The surface covered by this nanobody, on a helix-turn-helix domain protein from Streptomyces, is mostly helical. Leucines and aromatic side chains form a hydrophobic patch, bordered by a short loop and a pair of glutamates.

Target: MRRTTALVAEAASGAGSRCPLMSARELADFLGVPLNTVYIWNHRHQGPRAHKVGRYLRYRWPEVEAWLEARAVDRVA

Starting nanobody: QLQLVESGGGLVQAGGSMRLSCAASRNSPLIYVGWHRQAPGKQRELVAKIIGGRISYADSVKGRFTISRDNTKNTVYLQMNSLKVEDTAVYYCAAIEFGGLDFYWGQGTQVTVSS

The two are predicted to dock like this:
Amino acid sequence: MRRTTALVAEAASGAGSRCPLMSARELADFLGVPLNTVYIWNHRHQGPRAHKVGRYLRYRWPEVEAWLEARAVDRVA
Amino acid sequence: QLQLVESGGGLVQAGGSMRLSCAASRNSPLIYVGWHRQAPGKQRELVAKIIGGRISYADSVKGRFTISRDNTKNTVYLQMNSLKVEDTAVYYCAAIEFGGLDFYWGQGTQVTVSS
């Protein structure tokens, strides 16, 4: 399994309002889910917030991180 | 299914140190690992987390606590230094597995800091 270290490092080192954008494929690879799962999430308004840039879906690392963290809180019961 | 088992809690004097461990039942990549705590009469709160290689801490523990992981032992650690009475709580390990996105909690370990 290969880690997407360059994108993560760039997001972590971002300054001001600049954040690297992830493609749907990059998000799928990071989470370990099929690409189609990411598309289904977008269609159903589930998963991390998606941004349309032209016809393409893009994801921002801070929003993906917040989405993962929210899943942890929701499962505490 | 993944099991998480916390250990290392107990009684410690204020100013002291303690290391908590969280052992995972299988060698799976984890995209999220975190420590949370719940003090008597309070809501469970985040203490420290690792997501995508990025580490974050609650303001109340920053500079005193360190989260780390040893992937060869499937273990996550929380090193707690300069402990205060207000750190007294049950500490819980949490994780999300790569691929499944299922969320798992441990059973918790009690940390009691005496003055």
């Amino acid at each position: 399994m290969r880690r997407t270290t360059a994108l993560v490092a760039e997001a972590a080192s971002g300054a001001g309002s600049r954040c690297p954008l992830m493609s749907a494929r990059e998000l799928a690879d990071f989470l370990g889910v099929p690409l189609n799962t990411v598309y289904i999430w977008n269609h159903r308004h589930q998963g991390p917030r998606a941004h349309k840039v032209g016809r393409y879906l893009r994801y921002r690392w801070p929003e993906v991180e917040a989405w993962l963290e929210a899943r942890a809180v929701d499962r505490v019961a | 299914q993944l099991q998480l088992v916390e250990s290392g809690g107990g009684l410690v004097q204020a100013g002291g140190s303690m290391r908590l461990s969280c052992a995972a039942s299988r060698n799976s990549p984890l995209i999220y690992v975190g420590w949370h705590r719940q003090a008597p009469g309070k809501q469970r709160e985040l203490v420290a987390k690792i997501i995508g290689g990025r580490i974050s801490y609650a303001d109340s523990v920053k500079g005193r606590f360190t989260i780390s992981r040893d992937n060869t032992k499937n273990t996550v650690y929380l090193q707690m230094n300069s402990l205060k009475v207000e750190d007294t709580a049950v500490y819980y390990c949490a994780a999300i597995e790569f691929g499944g996105l299922d969320f798992y909690w441990g059973q918790g370990t009690q940390v009691t800091v005496s003055s």

Residues are numbered sequentially along each chain, not by an antibody scheme. All structures and outcomes are computed predictions, untested by experiment.

At the outset, the binder's CDR3 lies against target residues Phe30 to Val33 and reaches Leu68 and Ala72, while CDR2 meets target Trp61, Glu65 and Glu69. Each design makes one substitution in the current lead, initially the starting nanobody.

In the model, Lys49→Arg in CDR2 appears to boost binding. The lysine forms a salt bridge with target Glu69. The arginine pairs with target Glu65, while binder Tyr32 gains a hydrogen bond to Glu69. Engaging both carboxylates probably explains the gain, and this design becomes the current lead.

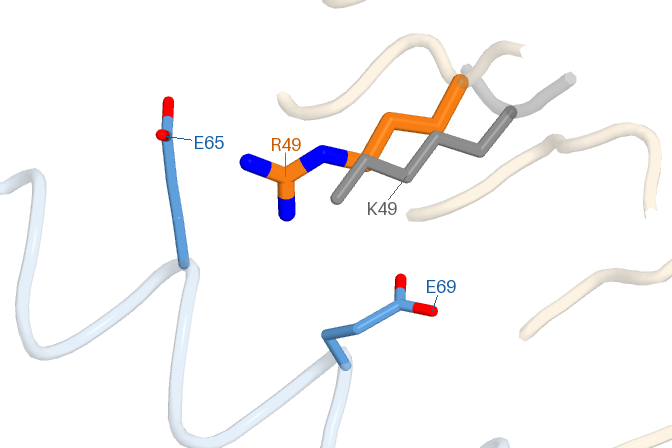
Lys49→Arg, with the old side chain in gray, the new one in orange, and target Glu65 and Glu69 in blue. Dashes in these pictures mark polar contacts in a single prediction; some don't hold up in repeat predictions, and the text doesn't count them.

Following Phe103→Ser in CDR3, predicted binding is greatly enhanced. The phenyl ring rests on target Ala72 and Arg75. Serine keeps only the Arg75 contact, but binder Tyr32 and Ile96 settle against Ala72, and Ile96 also reaches target Arg71. The ring may have been holding its neighbors off the helix. Ser103 is carried forward.

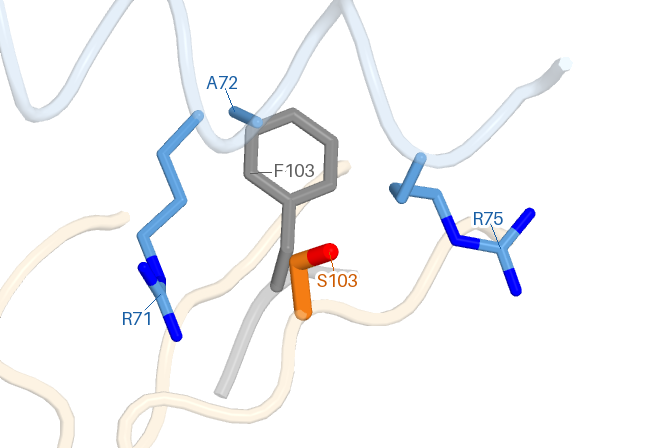
Phe103→Ser beside target Arg71, Ala72 and Arg75.

The prediction for Gly52→Ile in CDR2 is much poorer binding. Glycine only grazes target Phe30, whereas isoleucine presses on Phe30 and Thr5, and binder Tyr32 and His36 lose their hydrogen bonds to target Glu69. The added bulk seems to disturb how the binder sits.

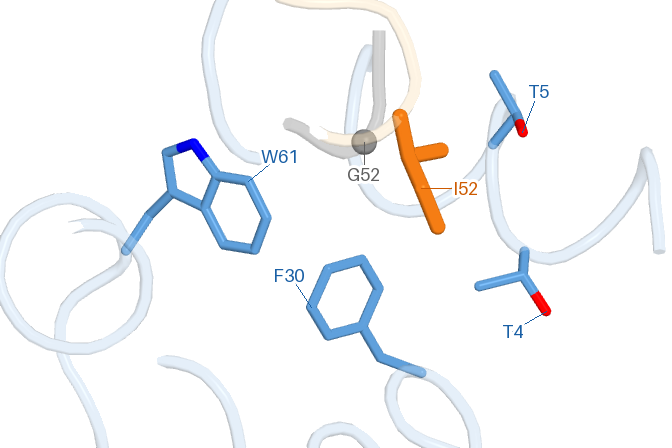
Gly52→Ile with target Thr4, Thr5, Phe30 and Trp61.

With Arg49→Gly, the binder is expected to grip the target far less well. In the current lead, Arg49 bridges both target Glu65 and Glu69, which glycine cannot do. The variant has no reliably modelled placement, so blaming the lost charge pairs is an inference.

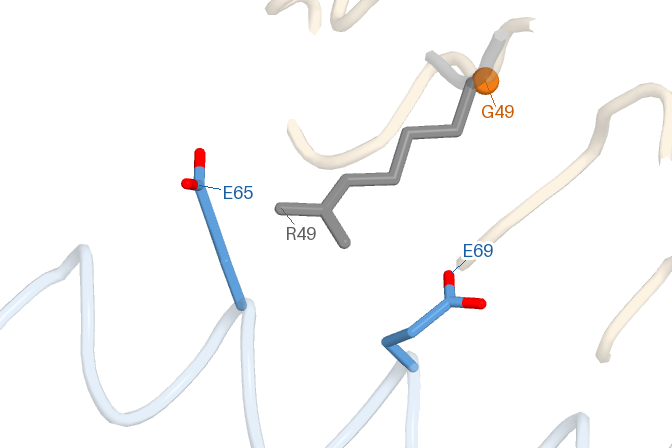
Arg49→Gly, laid onto the earlier design's pose, with target Glu65 and Glu69.

The Gly52→Phe form is predicted to perform far worse than the current lead. Where glycine scarcely meets the target, the ring contacts its Thr5, Val8 and Phe30. Both hydrogen bonds to target Glu69 again disappear, and binder Ile31 leaves target Leu31. Aromatic bulk apparently fits here no better than branched bulk.

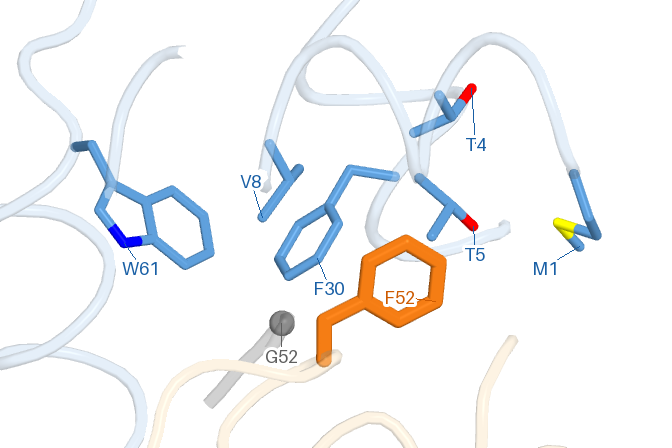
Gly52→Phe near target Thr5, Val8, Phe30 and Trp61.

For Ile96→Leu in CDR3, the computed verdict is weaker binding. Both isomers touch target Leu68, Arg71 and Ala72, but with leucine, binder Trp105 trades target Ala72 for Val73 and the hydrogen bonds to target Glu69 lapse. Moving the branch point may be enough to upset the local fit.

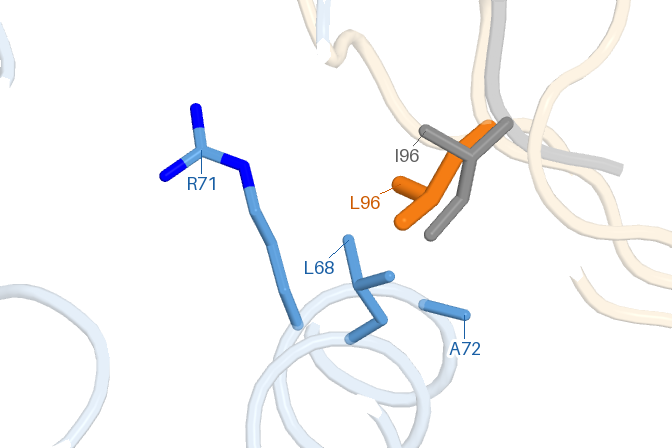
Ile96→Leu against target Leu68, Arg71 and Ala72.

As modelled, Ile31→Thr in CDR1 appears to be neutral. The side chain exchanges target Leu31 for Phe30 and Leu68. Binder Tyr32 and His36 lose their bonds to target Glu69 here too, so that loss alone need not weaken a design. New contacts, including binder Ser103 with target Ala72, may compensate. The current lead keeps isoleucine.

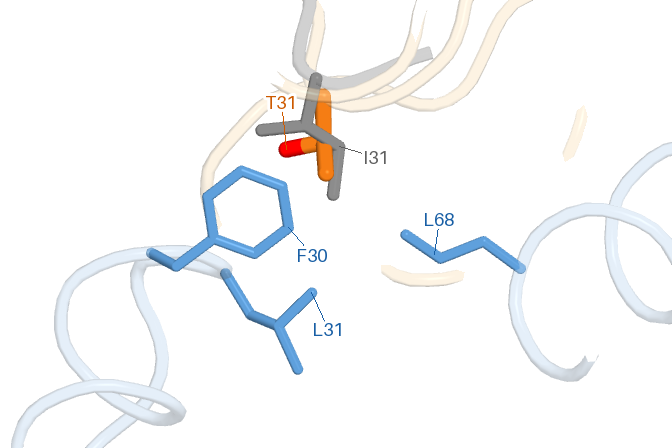
Ile31→Thr with target Phe30, Leu31 and Leu68.

After Arg54→Ile in CDR2, computed binding is sharply reduced. Arginine both lies against target Trp61 and forms a salt bridge with target Glu65. Isoleucine retains Trp61 and adds target Ala12, but this nonpolar contact seems a poor exchange for the charge pair.

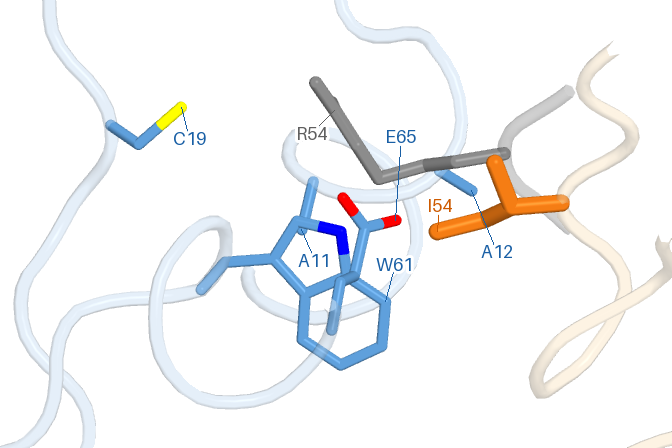
Arg54→Ile near target Ala12, Trp61 and Glu65.

The expected result of Arg54→Met is much poorer binding. Methionine, long and flexible like arginine, still touches target Trp61 and reaches Ala9, yet cannot pair with target Glu65. Length without charge is apparently insufficient.

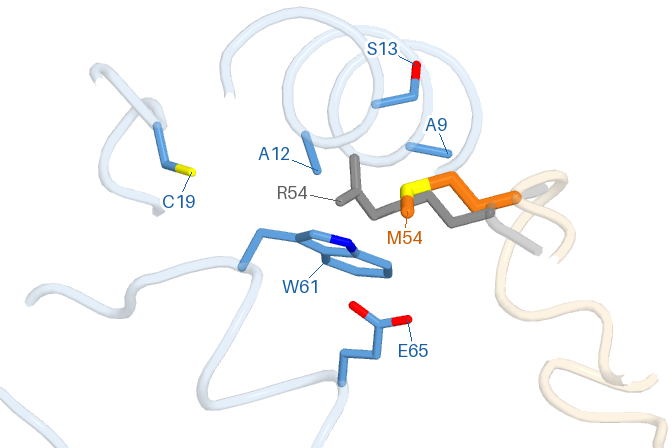
Arg54→Met with target Ala9, Trp61 and Glu65.

With Gly99→Ile in CDR3, the modelled grip is far weaker. Glycine makes a main-chain hydrogen bond to the backbone of target Leu31, whereas isoleucine finds no lasting contact. The binder shifts, its Phe98 sliding from target Phe30 and Leu31 to Val33 and Pro34. A β-branched residue may disfavor the loop shape that the bond requires.

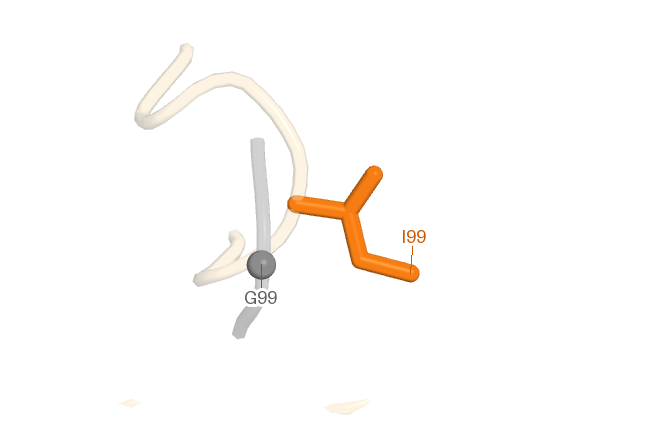
Gly99→Ile, with the old binder laid onto the new pose and no target residue near enough to draw.

The Phe98→Leu form is predicted to perform on a par with the current lead. Leucine preserves this CDR3 position's contacts with target Leu31 and Gly32 and gives up Phe30, which binder Ile31 picks up. The aromatic ring thus seems dispensable, though the substitution is not adopted.

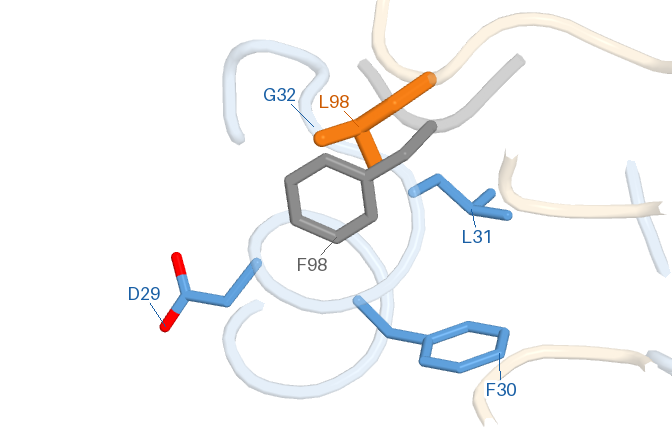
Phe98→Leu beside target Asp29, Phe30, Leu31 and Gly32.

On Ile31→Met, the model's verdict is much weaker binding. Methionine keeps target Leu31 and adds Leu68, while the two hydrogen bonds to target Glu69 are lost. Threonine loses the same bonds without penalty, so the contacts do not explain this large drop.

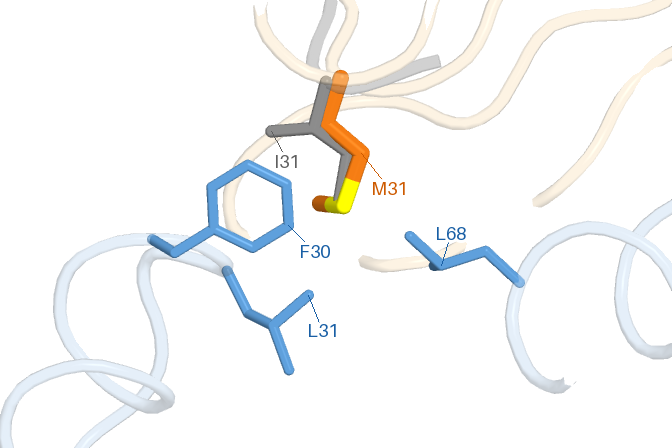
Ile31→Met against target Phe30, Leu31 and Leu68.

By computation, Arg54→Val appears to compromise binding. Valine touches target Ala12 and Trp61 but forfeits the salt bridge to target Glu65, again suggesting that charge matters. The contacts leave unclear why it costs less than isoleucine or methionine.

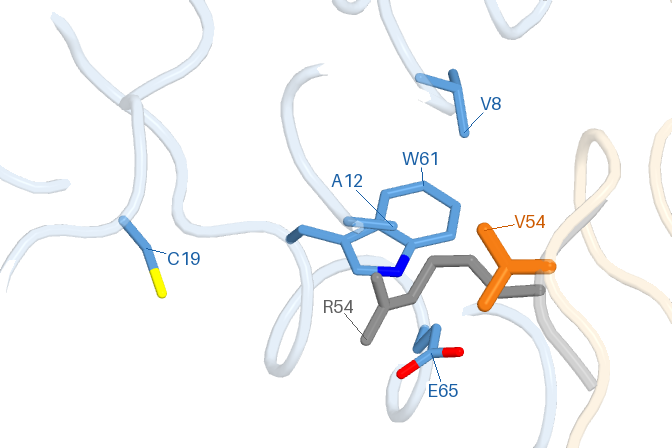
Arg54→Val near target Ala12, Trp61 and Glu65.

Following Phe98→Arg, predicted binding is enhanced. Like the ring, arginine lies along target Leu31 and Gly32, but it also donates hydrogen bonds to the backbone of target Asp29 and Phe30. Carbonyls at the end of a helix often lack partners, which plausibly makes this a good site for a guanidinium group. This design becomes the current lead.

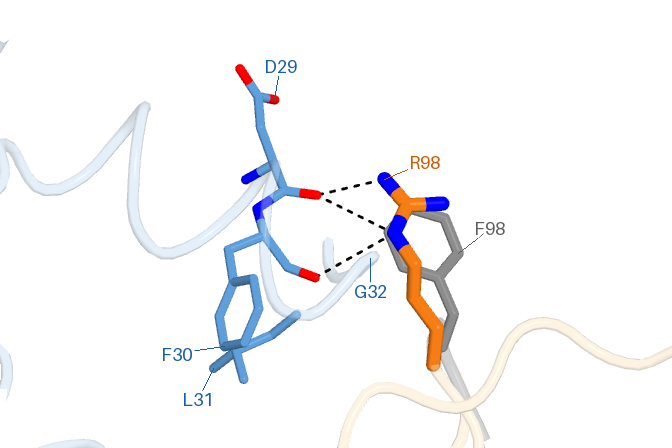
Phe98→Arg with target Asp29, Phe30, Leu31 and Gly32.

The prediction for Ile51→Phe in CDR2 is much poorer binding. Isoleucine sits on target Trp61 and Glu65, and phenylalanine adds Phe30, Val64 and Leu68. Elsewhere, however, binder Ile31, Leu46 and Trp105 part from target Leu31, Glu69 and Arg75, respectively. The ring may act as a wedge, gaining local contact at the expense of the wider interface.

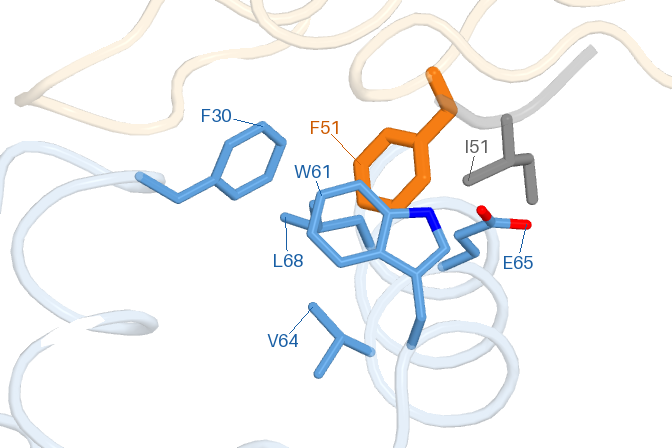
Ile51→Phe among target Phe30, Trp61, Val64, Glu65 and Leu68.

With Gly53→Asp in CDR2, the binder is expected to hold the target about as well as before. Neither residue makes a persistent target contact, which probably explains why the added charge is tolerated. Glycine stays.

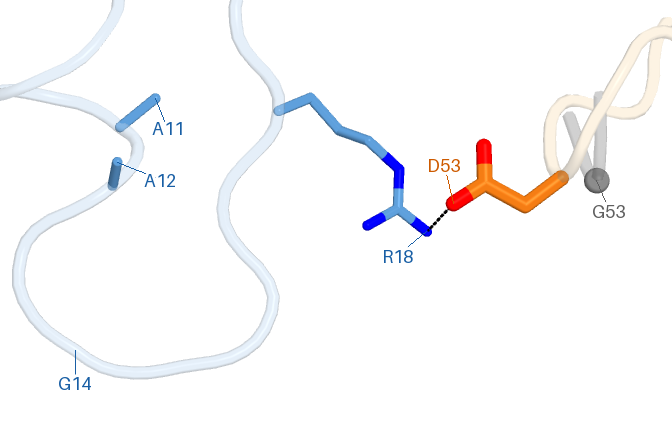
Gly53→Asp near target Ala11, Ala12, Gly14 and Arg18.

The Gly99→Tyr form is computed to perform worse than the current lead. Tyrosine preserves the backbone hydrogen bond to target Leu31 and adds contact with Gly32, but binder Ile31 loses touch with Leu31. The surviving bond may be why the penalty is milder than with isoleucine.

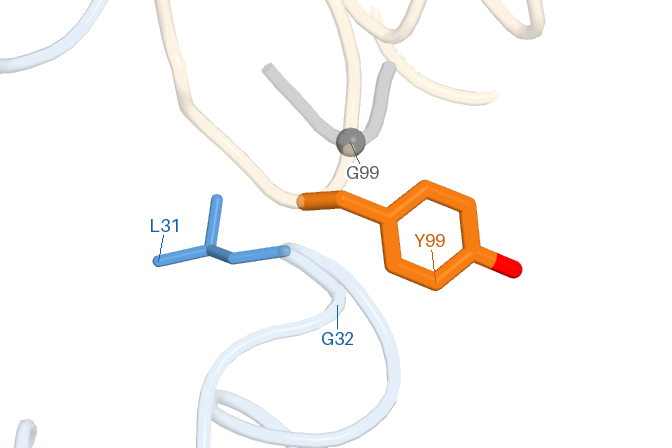
Gly99→Tyr beside target Leu31 and Gly32.

For Gly53→His, the model finds no appreciable difference. Histidine, like glycine, forms no stable contact with the target. Binder Ile51 gains target Phe30, as it does with aspartate at position 53, without evident benefit. The current lead is unchanged.

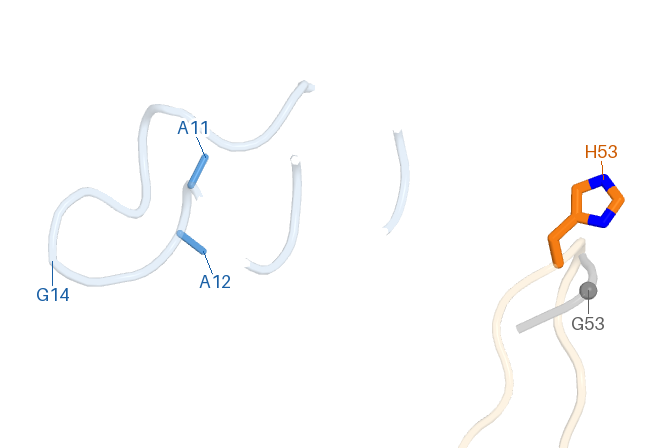
Gly53→His near target Ala11, Ala12 and Gly14.

The best design of the series carries Lys49→Arg/Phe98→Arg/Phe103→Ser and is predicted to bind far better than the starting nanobody.

Final nanobody: QLQLVESGGGLVQAGGSMRLSCAASRNSPLIYVGWHRQAPGKQRELVARIIGGRISYADSVKGRFTISRDNTKNTVYLQMNSLKVEDTAVYYCAAIERGGLDSYWGQGTQVTVSS

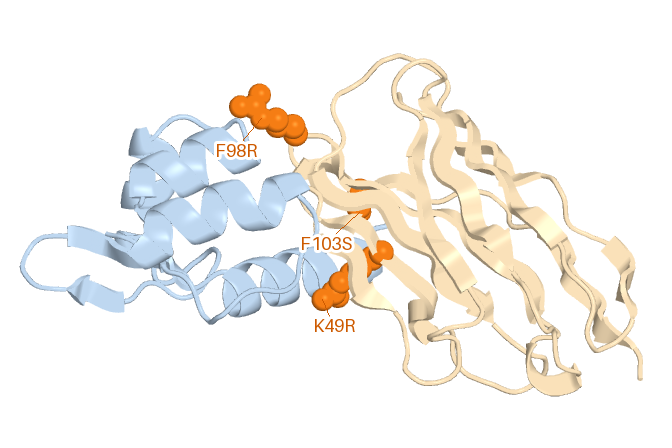
The whole final complex, with the target in pale blue, the binder in pale orange and the side chains that differ from the start as orange spheres.

Against this target, the predictions favor a closely fitted hydrophobic center flanked by arginines. Binder Ile31, Ile51, Ile96 and Leu101 cover the patch around target Leu31, Trp41, Trp61 and Leu68. Binder Arg49 and Arg54 pair with target Glu69 and Glu65, while binder Arg98 and Gly99 hydrogen-bond to the target backbone from Asp29 to Leu31. At binder position 103, a small serine is preferred to phenylalanine. Position 53 tolerates aspartate or histidine, and position 31 accepts threonine.

The predictions argue against removing the positive charge at binder position 49 or 54, putting bulky residues in place of Gly52 or Gly99, and replacing the isoleucines with methionine at 31, phenylalanine at 51 or leucine at 96. A side chain that touches more of this surface often fares worse, so each substitution is best judged by its effect on the whole interface.